# Editing a nanobody against a Methanosarcina DUF2383 protein

The surface covered by this nanobody was mostly helical, mixing hydrophobic side chains with polar and charged ones and extending to the end of the chain. It belonged to a DUF2383 domain-containing protein from Methanosarcina. All structures and outcomes here are model predictions, and experiments might show otherwise.

Target sequence: MTEDMDRIALEGQIKNIQTLIELDEEDIKGYTEDLATQNITEGPHYDETMEIIREKKIHLGELYKKLEILKDETLSSKERILRSLRVC

Starting nanobody: QVQLQESGGGLVQAGGSLRLSCVASGRPISRMIVVWFRQAPGKERKFVAAIFLDMIDYAESVKGRFTISRDNAKNTVHLQMNSLKPEDTAVYYCHSERRYYQLEYWGKGTQVTVSS

Structure prediction before any mutation:
Amino acid sequence: MTEDMDRIALEGQIKNIQTLIELDEEDIKGYTEDLATQNITEGPHYDETMEIIREKKIHLGELYKKLEILKDETLSSKERILRSLRVC
Amino acid sequence: QVQLQESGGGLVQAGGSLRLSCVASGRPISRMIVVWFRQAPGKERKFVAAIFLDMIDYAESVKGRFTISRDNAKNTVHLQMNSLKPEDTAVYYCHSERRYYQLEYWGKGTQVTVSS
């Protein structure tokens, strides 16, 4: 893959990760607002919803790690892509 | 709707080989990022290998022993695992992130057990 094609693939991957971040942030906001508008502060429904939020925050942390690697100007476009794929 | 299904796991003696397959449906595999991860009991999930376009990468612990490849006609990614060691014992998962409006996709996993 040429350097220009590597850069295009990198830009696409950055956009993909940013979209996934936006989706997780929107989900977390929605679950948080659902609890607040229904005044739910405890119980099985609260516990289940908070577990979903926790899992999404963990995933969001992984996405921010990927984005940090993808934006690391000390790495080539190819290396940014490959290293970001290693994040679990 | 994209689905991934792993196969090819099993029990094998140390030094043996296995070939894992990850079959995609709903989208051409050639347009997908495909990553193999593995998870041993009680351990965190670890990166094994990735393929995206003409880019291929391996974890250092498997480099030279494992080969990732793509068969576009069968919509499948393979992981050829040679010279297997007991420390390769794990559930192996294939994973993909789509390029647009993506949900991440995970397979259900396939067990690989390497006996000494």

Numbering runs sequentially along each chain, without an antibody numbering scheme. At the start, binder Ile33, Phe47 and Ala50 gathered around target Leu85, while CDR2 lay against target Met1, Ala9 and the stretch from Lys78 to Arg86. CDR3 reached target Gln13, His59 and Lys66. Each variant was built from, and compared with, the best design so far, called the reference.

## 1. Y100N and Q102G

The Y100N/Q102G form was predicted to perform better against the target than the starting design. In CDR3, Tyr100 had lacked a steady contact, whereas Asn100 brushed target Gly12, Lys15 and Asn16. Gln102 had only grazed target Asn16, Leu20 and Leu23, but Gly102 made a backbone hydrogen bond to Asn16. Smaller residues may have let the loop settle against the helix, though neither edit was tested alone. This variant became the reference.

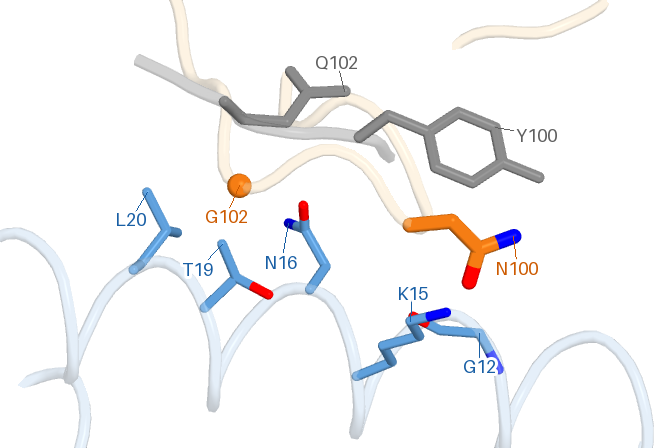
Q102G and Y100N near target Gly12, Lys15 and Asn16, with old side chains gray, new ones orange and target residues blue. The close-ups each come from a single predicted structure, whose polar contacts are dashed; a bond that most other predictions lack is treated as absent in the text.

## 2. M55D and G102R

The M55D and G102R mutations severely compromised predicted affinity, and the complex could not be modelled reliably. Met55 in CDR2 had nestled among target Met1, Lys78, Ile81 and Leu82, a largely nonpolar setting ill suited to aspartate. Arginine also replaced the glycine bonded to target Asn16. Either change could have been responsible, and both were discarded.

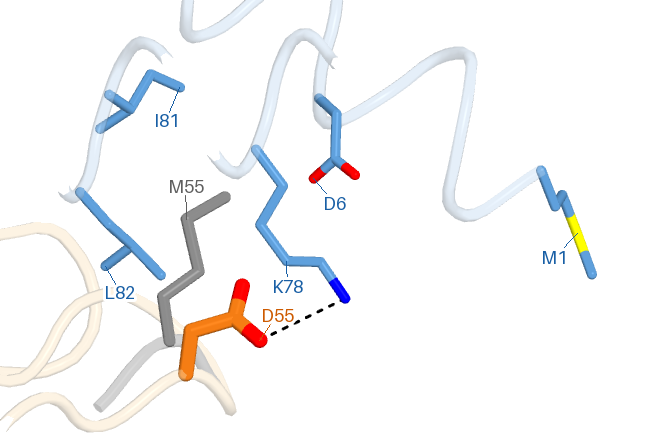
M55D with target Met1, Lys78, Ile81 and Leu82.

## 3. I56A and E97N

Bearing I56A and E97N, the binder was predicted to bind less strongly. Position 56 in CDR2 skimmed target Leu82 before and after. Glu97 in CDR3, however, had a hydrogen bond to target Gln13 and a salt bridge to Lys66, and the shorter, neutral asparagine kept neither. That loss probably outweighed new contacts from binder Ile33 to target Gln13 and binder Asp57 to target Leu82. The reference stood.

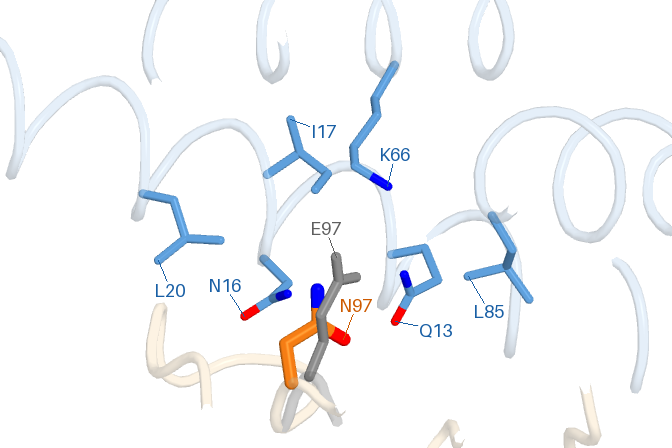
E97N with target Gln13, Asn16 and Lys66.

## 4. V35E and G102L

The predicted verdict on V35E with G102L was strongly detrimental, with no dependable placement of the binder. Val35 in CDR1 had rested against target Leu85, where a glutamate would risk burying a charge. Leucine at 102 would restrict the backbone bonded to target Asn16. Neither edit was kept.

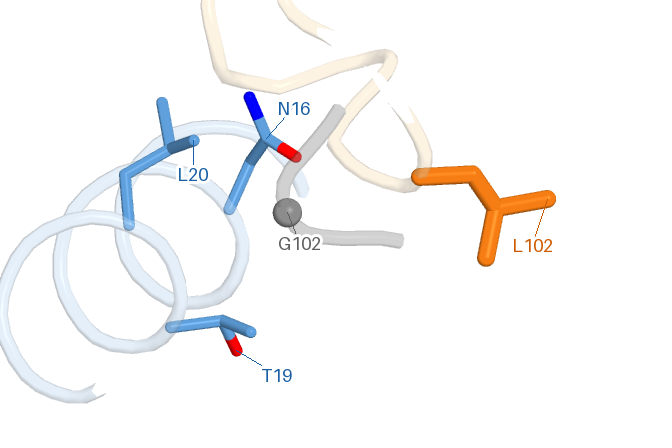
G102L, laid onto the reference pose, with target Asn16, Thr19 and Leu20.

## 5. D57Q and Y101F

D57Q with Y101F was expected to be highly detrimental to binding, and no convincing complex emerged. Asp57 in CDR2 had formed a salt bridge with target Arg86, which neutral glutamine cannot reproduce. Tyr101 in CDR3 had only brushed target Asn16 and Thr19, so the missing charge seemed a likelier cause than the missing hydroxyl. The reference was retained.

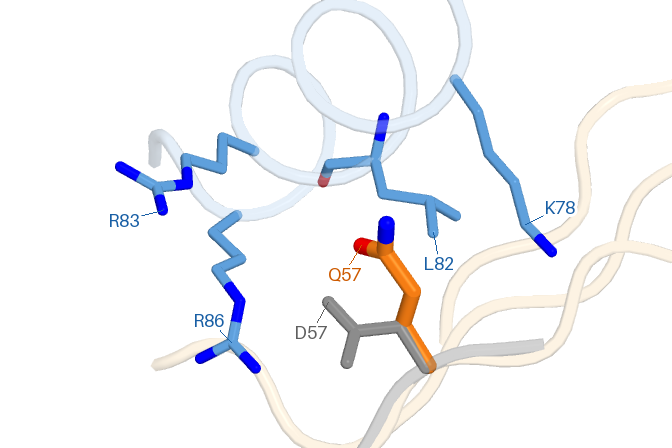
D57Q, laid onto the reference pose, with target Leu82, Arg83 and Arg86.

## 6. D54L and G102V

The D54L/G102V form performed far worse than the reference in the predictions. Asp54 in CDR2 had lain against target Met1 and hydrogen-bonded to its backbone; leucine, with no polar side-chain group, merely grazed it. Val102 lost the bond to target Asn16, and binder Ala50 lost its contact with target Leu85. With both loops apparently loosened, the variant was dropped.

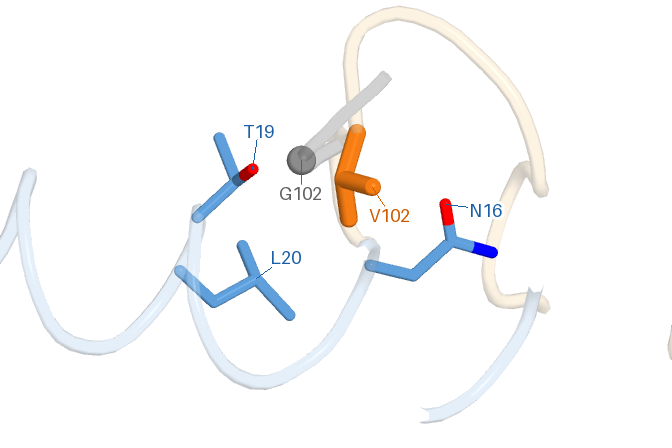
G102V with target Asn16, Thr19 and Leu20.

## 7. D54N and G102S

The D54N and G102S mutations reduced predicted affinity. Despite resembling aspartate in shape, Asn54 made no steady contact with target Met1. Ser102 gave up the bond to target Asn16 for a faint touch on Leu23. Binder Asp57 gained contact with target Leu82, evidently too little to offset two lost hydrogen bonds. Neither edit was carried forward.

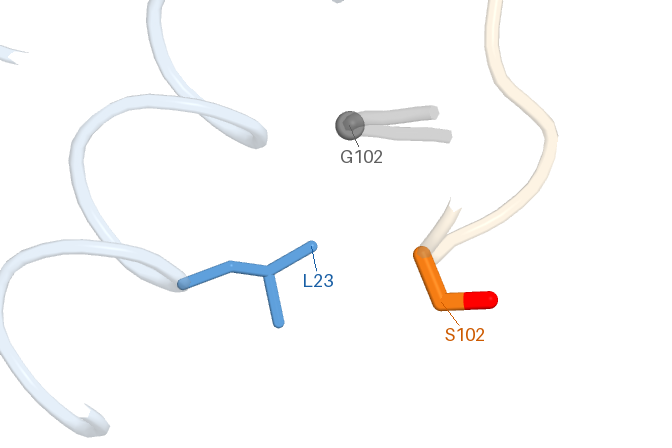
G102S with target Leu23, the old binder laid onto the new pose.

## 8. V35I and A50R

With V35I and A50R, the binder was predicted to bind much less strongly, and its position on the target became uncertain. Val35 and Ala50 had both pressed against target Leu85. Enlarging both probably crowded that site, with arginine also bringing positive charge toward target Arg86. The pair was rejected.

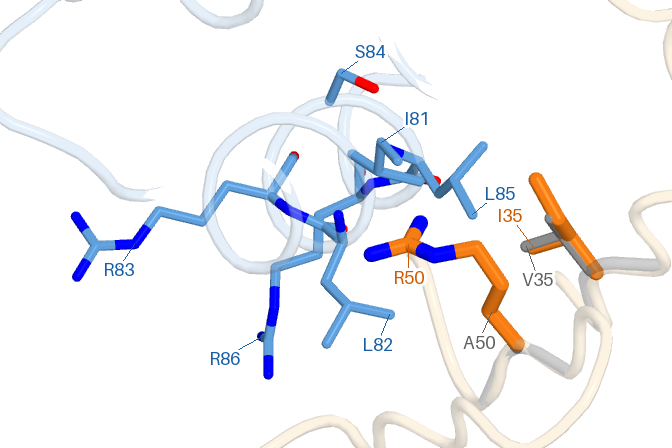
A50R and V35I, laid onto the reference pose, with target Leu82, Leu85 and Arg86.

## 9. P28T and E97A

P28T with E97A was judged detrimental to predicted binding. Position 28 in CDR1 made no steady contact in either form. Ala97 lost the links to target Gln13 and Lys66, only skimming Leu20 and Leu85, and binder Gly102 lost its bond to target Asn16. New contacts with target Asp6, Gln13 and Leu82 did not compensate. As in variant 3, the evidence pointed to a need for Glu97, and the reference stayed.

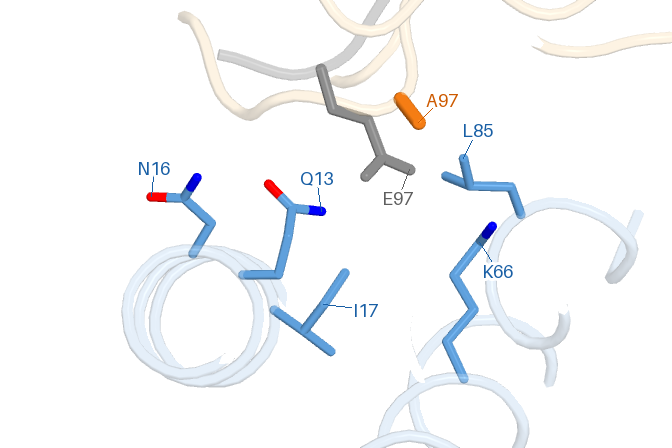
E97A with target Gln13, Lys66 and Leu85.

## 10. D57N and E104Q

D57N with E104Q was likely, on the predictions, to be very harmful to binding, and no trustworthy arrangement was found. Each edit turned an acid into an amide of similar size. Asp57 had paired with target Arg86, and Glu104 in CDR3 had hydrogen-bonded to target His59. The result suggested that charge mattered beyond shape at one or both sites. Both acids were retained.

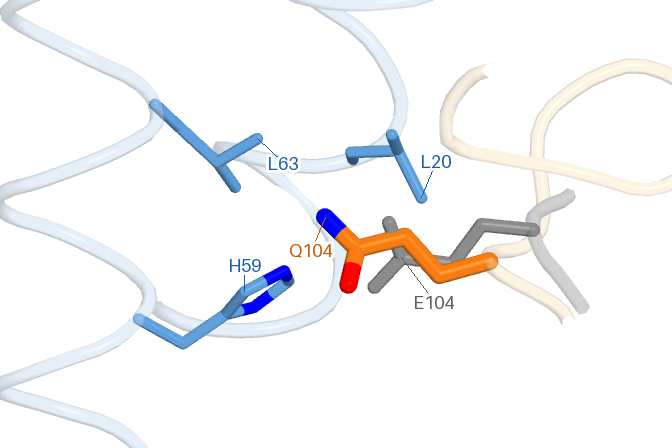
E104Q, laid onto the reference pose, with target Leu20, His59 and Leu63.

## 11. F52D and R98Q

The F52D/R98Q form was predicted to outperform the reference. Phe52 in CDR2 had leaned on target Ala9 and Ile81, whereas Asp52 only grazed Ile81 and Leu85. Position 98 in CDR3 brushed target Asn16 in both forms, and binder Met55 lost contact with target Leu82.

The visible gain lay at unedited binder Arg99, which now lay against target Ala9 and Gln13 and hydrogen-bonded to the Ala9 backbone. Removing the phenyl ring may have made room for it, although the two edits were not separated. This variant became the reference.

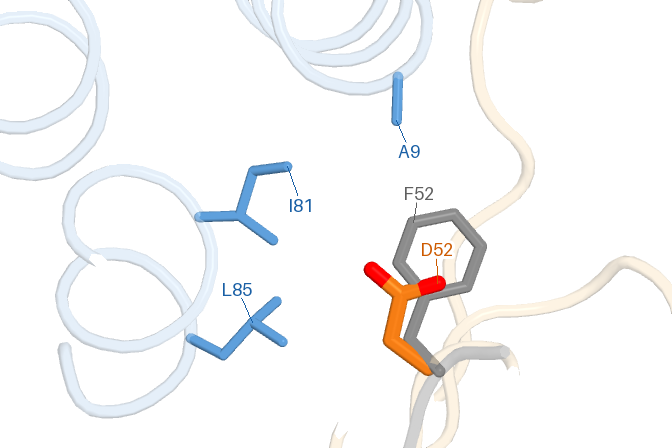
F52D with target Ala9, Ile81 and Leu85.

## 12. Y58H and R99L

The Y58H and R99L mutations lowered predicted affinity. His58 in CDR2 preserved the backbone hydrogen bond to target Arg86. Leu99, lacking arginine's reach and hydrogen-bond donors, lost target Ala9 and only skimmed Gly12 and Gln13. Binder Asn100 also lost a backbone bond to target Gly12, making R99L the likelier cause. The variant was set aside.

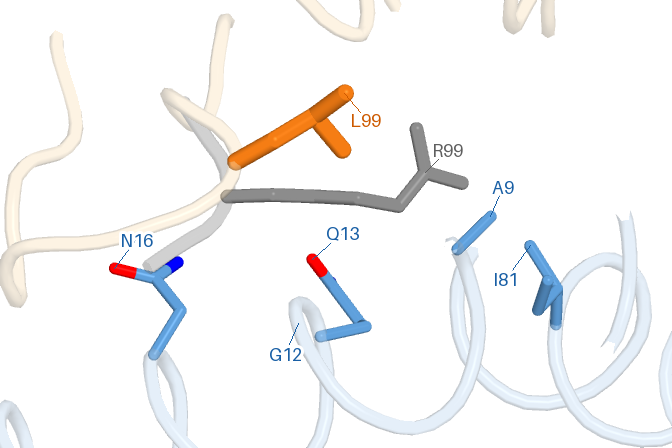
R99L with target Ala9, Gly12 and Gln13.

## 13. R99I and Y101G

Carrying R99I and Y101G, the binder was expected to bind more weakly. Ile99 kept none of arginine's contacts, and Gly101 only brushed target Asn16. Elsewhere in CDR3, Asn100 and Leu103 lost backbone bonds to target Gly12 and Asn16, respectively, and Glu104 left target Leu20. Framework Arg45 gained contact with target Cys88, but the loop as a whole seemed to have loosened. The reference was unchanged.

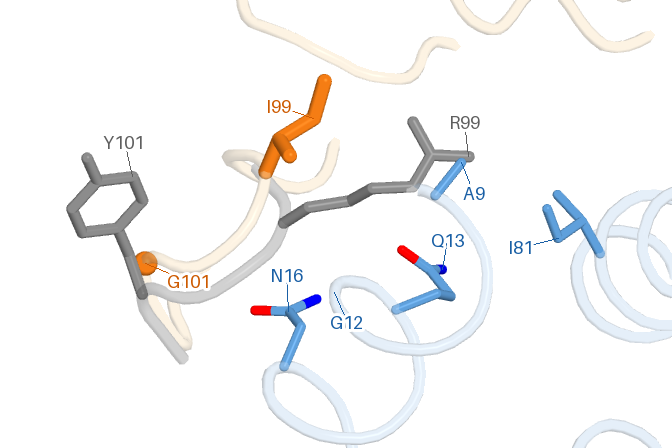
R99I and Y101G with target Ala9, Gly12, Gln13 and Asn16.

## 14. V35W and R99W

The computed verdict on V35W with R99W was severely detrimental, leaving no credible bound structure. Tryptophan was probably too large for valine's place beside target Leu85, and a poor substitute for the slender arginine that reached the target's Ala9 backbone. Both edits were abandoned.

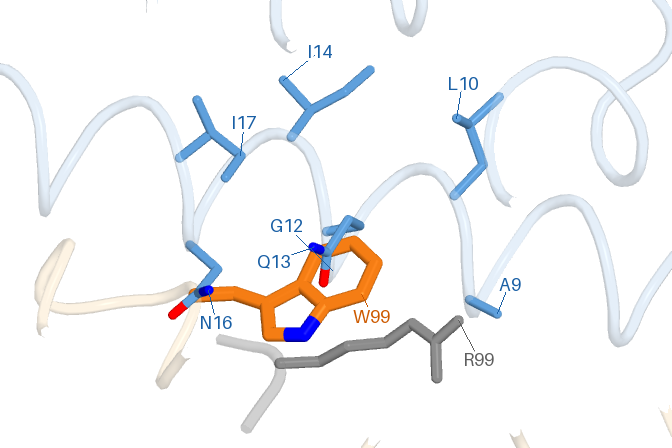
R99W, laid onto the reference pose, with target Ala9, Gly12 and Gln13.

## 15. N100M and Y101A

N100M with Y101A was predicted to be roughly neutral for binding. Met100 kept the backbone-to-backbone hydrogen bond with target Gly12 and added packing there. Ala101 grazed target Asn16, much as tyrosine had, but no longer reached Thr19. This tolerance fitted a stretch held mainly through its backbone. With no clear gain, the reference remained.

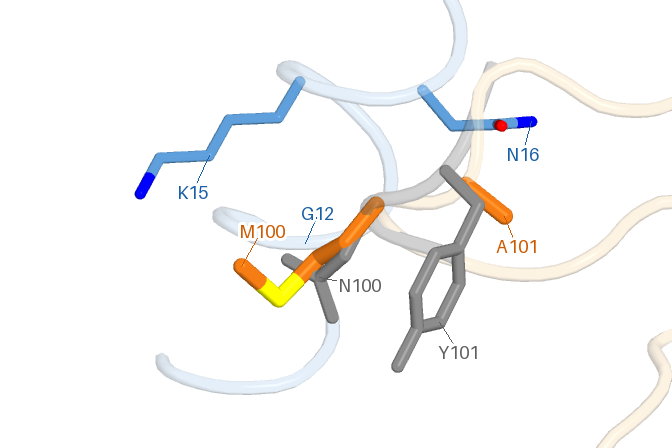
N100M and Y101A with target Gly12, Lys15 and Asn16.

## 16. R99S and G102F

The R99S/G102F form fared far worse than the reference in the predictions. Phe102 kept the backbone bond to target Asn16 and spread across Lys15, Asn16 and Thr19, so a large residue could fit there. However, the short Ser99 lost target Ala9, Gly12 and Gln13, and binder Asn100 lost its bond to Gly12. The added packing apparently could not replace this anchoring, and the pair was discarded.

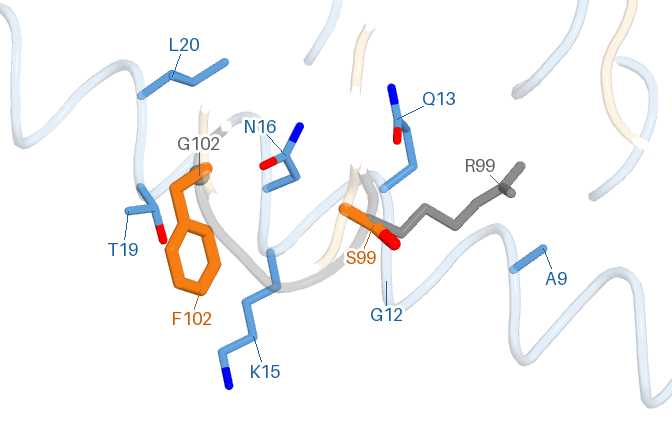
G102F and R99S with target Ala9, Gly12, Gln13, Lys15, Asn16 and Thr19.

## 17. Y58L and Y101S

The Y58L and Y101S mutations boosted predicted affinity. Leu58 kept the backbone bond to target Arg86. Where Tyr101 had only brushed the helix, Ser101 hydrogen-bonded to target Asn16 through both its backbone and its hydroxyl. Binder Gln98 gained a backbone bond to Asn16 too, and binder Asn100 settled against target Gly12. The contacts suggested serine as the main contributor, though it was not tested alone. Both edits were kept.

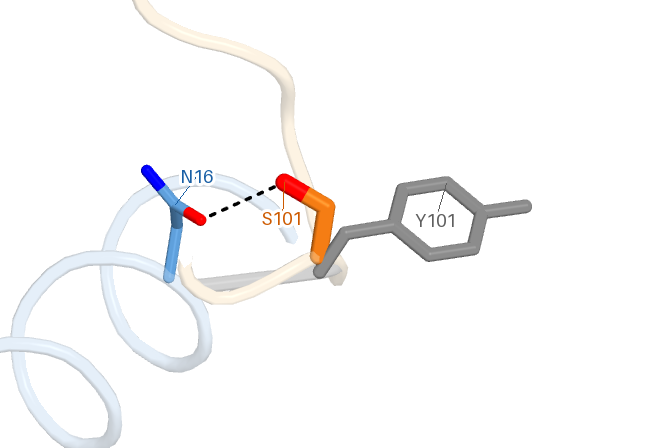
Y101S with target Asn16.

## What this target wants from a binder

Variant 17 was the best design overall, combining F52D, Y58L, R98Q, Y100N, Y101S and Q102G. It had a confidently modelled interface and was predicted to bind far better than the starting nanobody.

Final sequence: QVQLQESGGGLVQAGGSLRLSCVASGRPISRMIVVWFRQAPGKERKFVAAIDLDMIDLAESVKGRFTISRDNAKNTVHLQMNSLKPEDTAVYYCHSEQRNSGLEYWGKGTQVTVSS

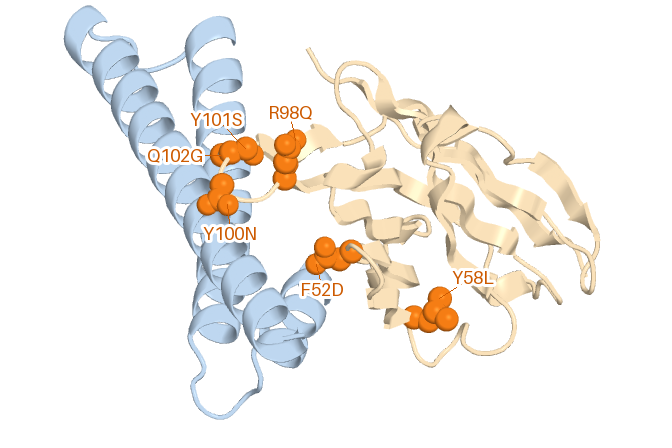
The whole final complex, with the target pale blue, the binder pale orange and side chains that differ from the start as orange spheres.

Because edits came in pairs, preferences at single positions remain inferences. The predictions favored a compact hydrophobic seat for target Leu85, formed by binder Ile33, Val35, Phe47 and Ala50. Beside it, binder Met55 covered target Lys78, Ile81 and Leu82, and binder Phe37 met target Cys88.

They also favored matched polar partners: binder Asp57 with target Arg86, Glu97 with Gln13 and Lys66, and Glu104 with His59. Binder Arg45 added a salt bridge to target Glu62 in the final model.

Along the target's first helix, the favored CDR3 had a long arginine at 99 reaching target Ala9, with small residues at 101 and 102. Target Asn16 was the hub, bonding to the backbones of binder Gln98, Ser101, Gly102 and Leu103. Binder positions 58 and 100, which bonded through their backbones, accepted different side chains.

The predictions argued against adding bulk or charge around target Leu85, putting an acid at binder position 55, neutralizing the binder's acids at 54, 57, 97 or 104, and replacing its Arg99 or Gly102.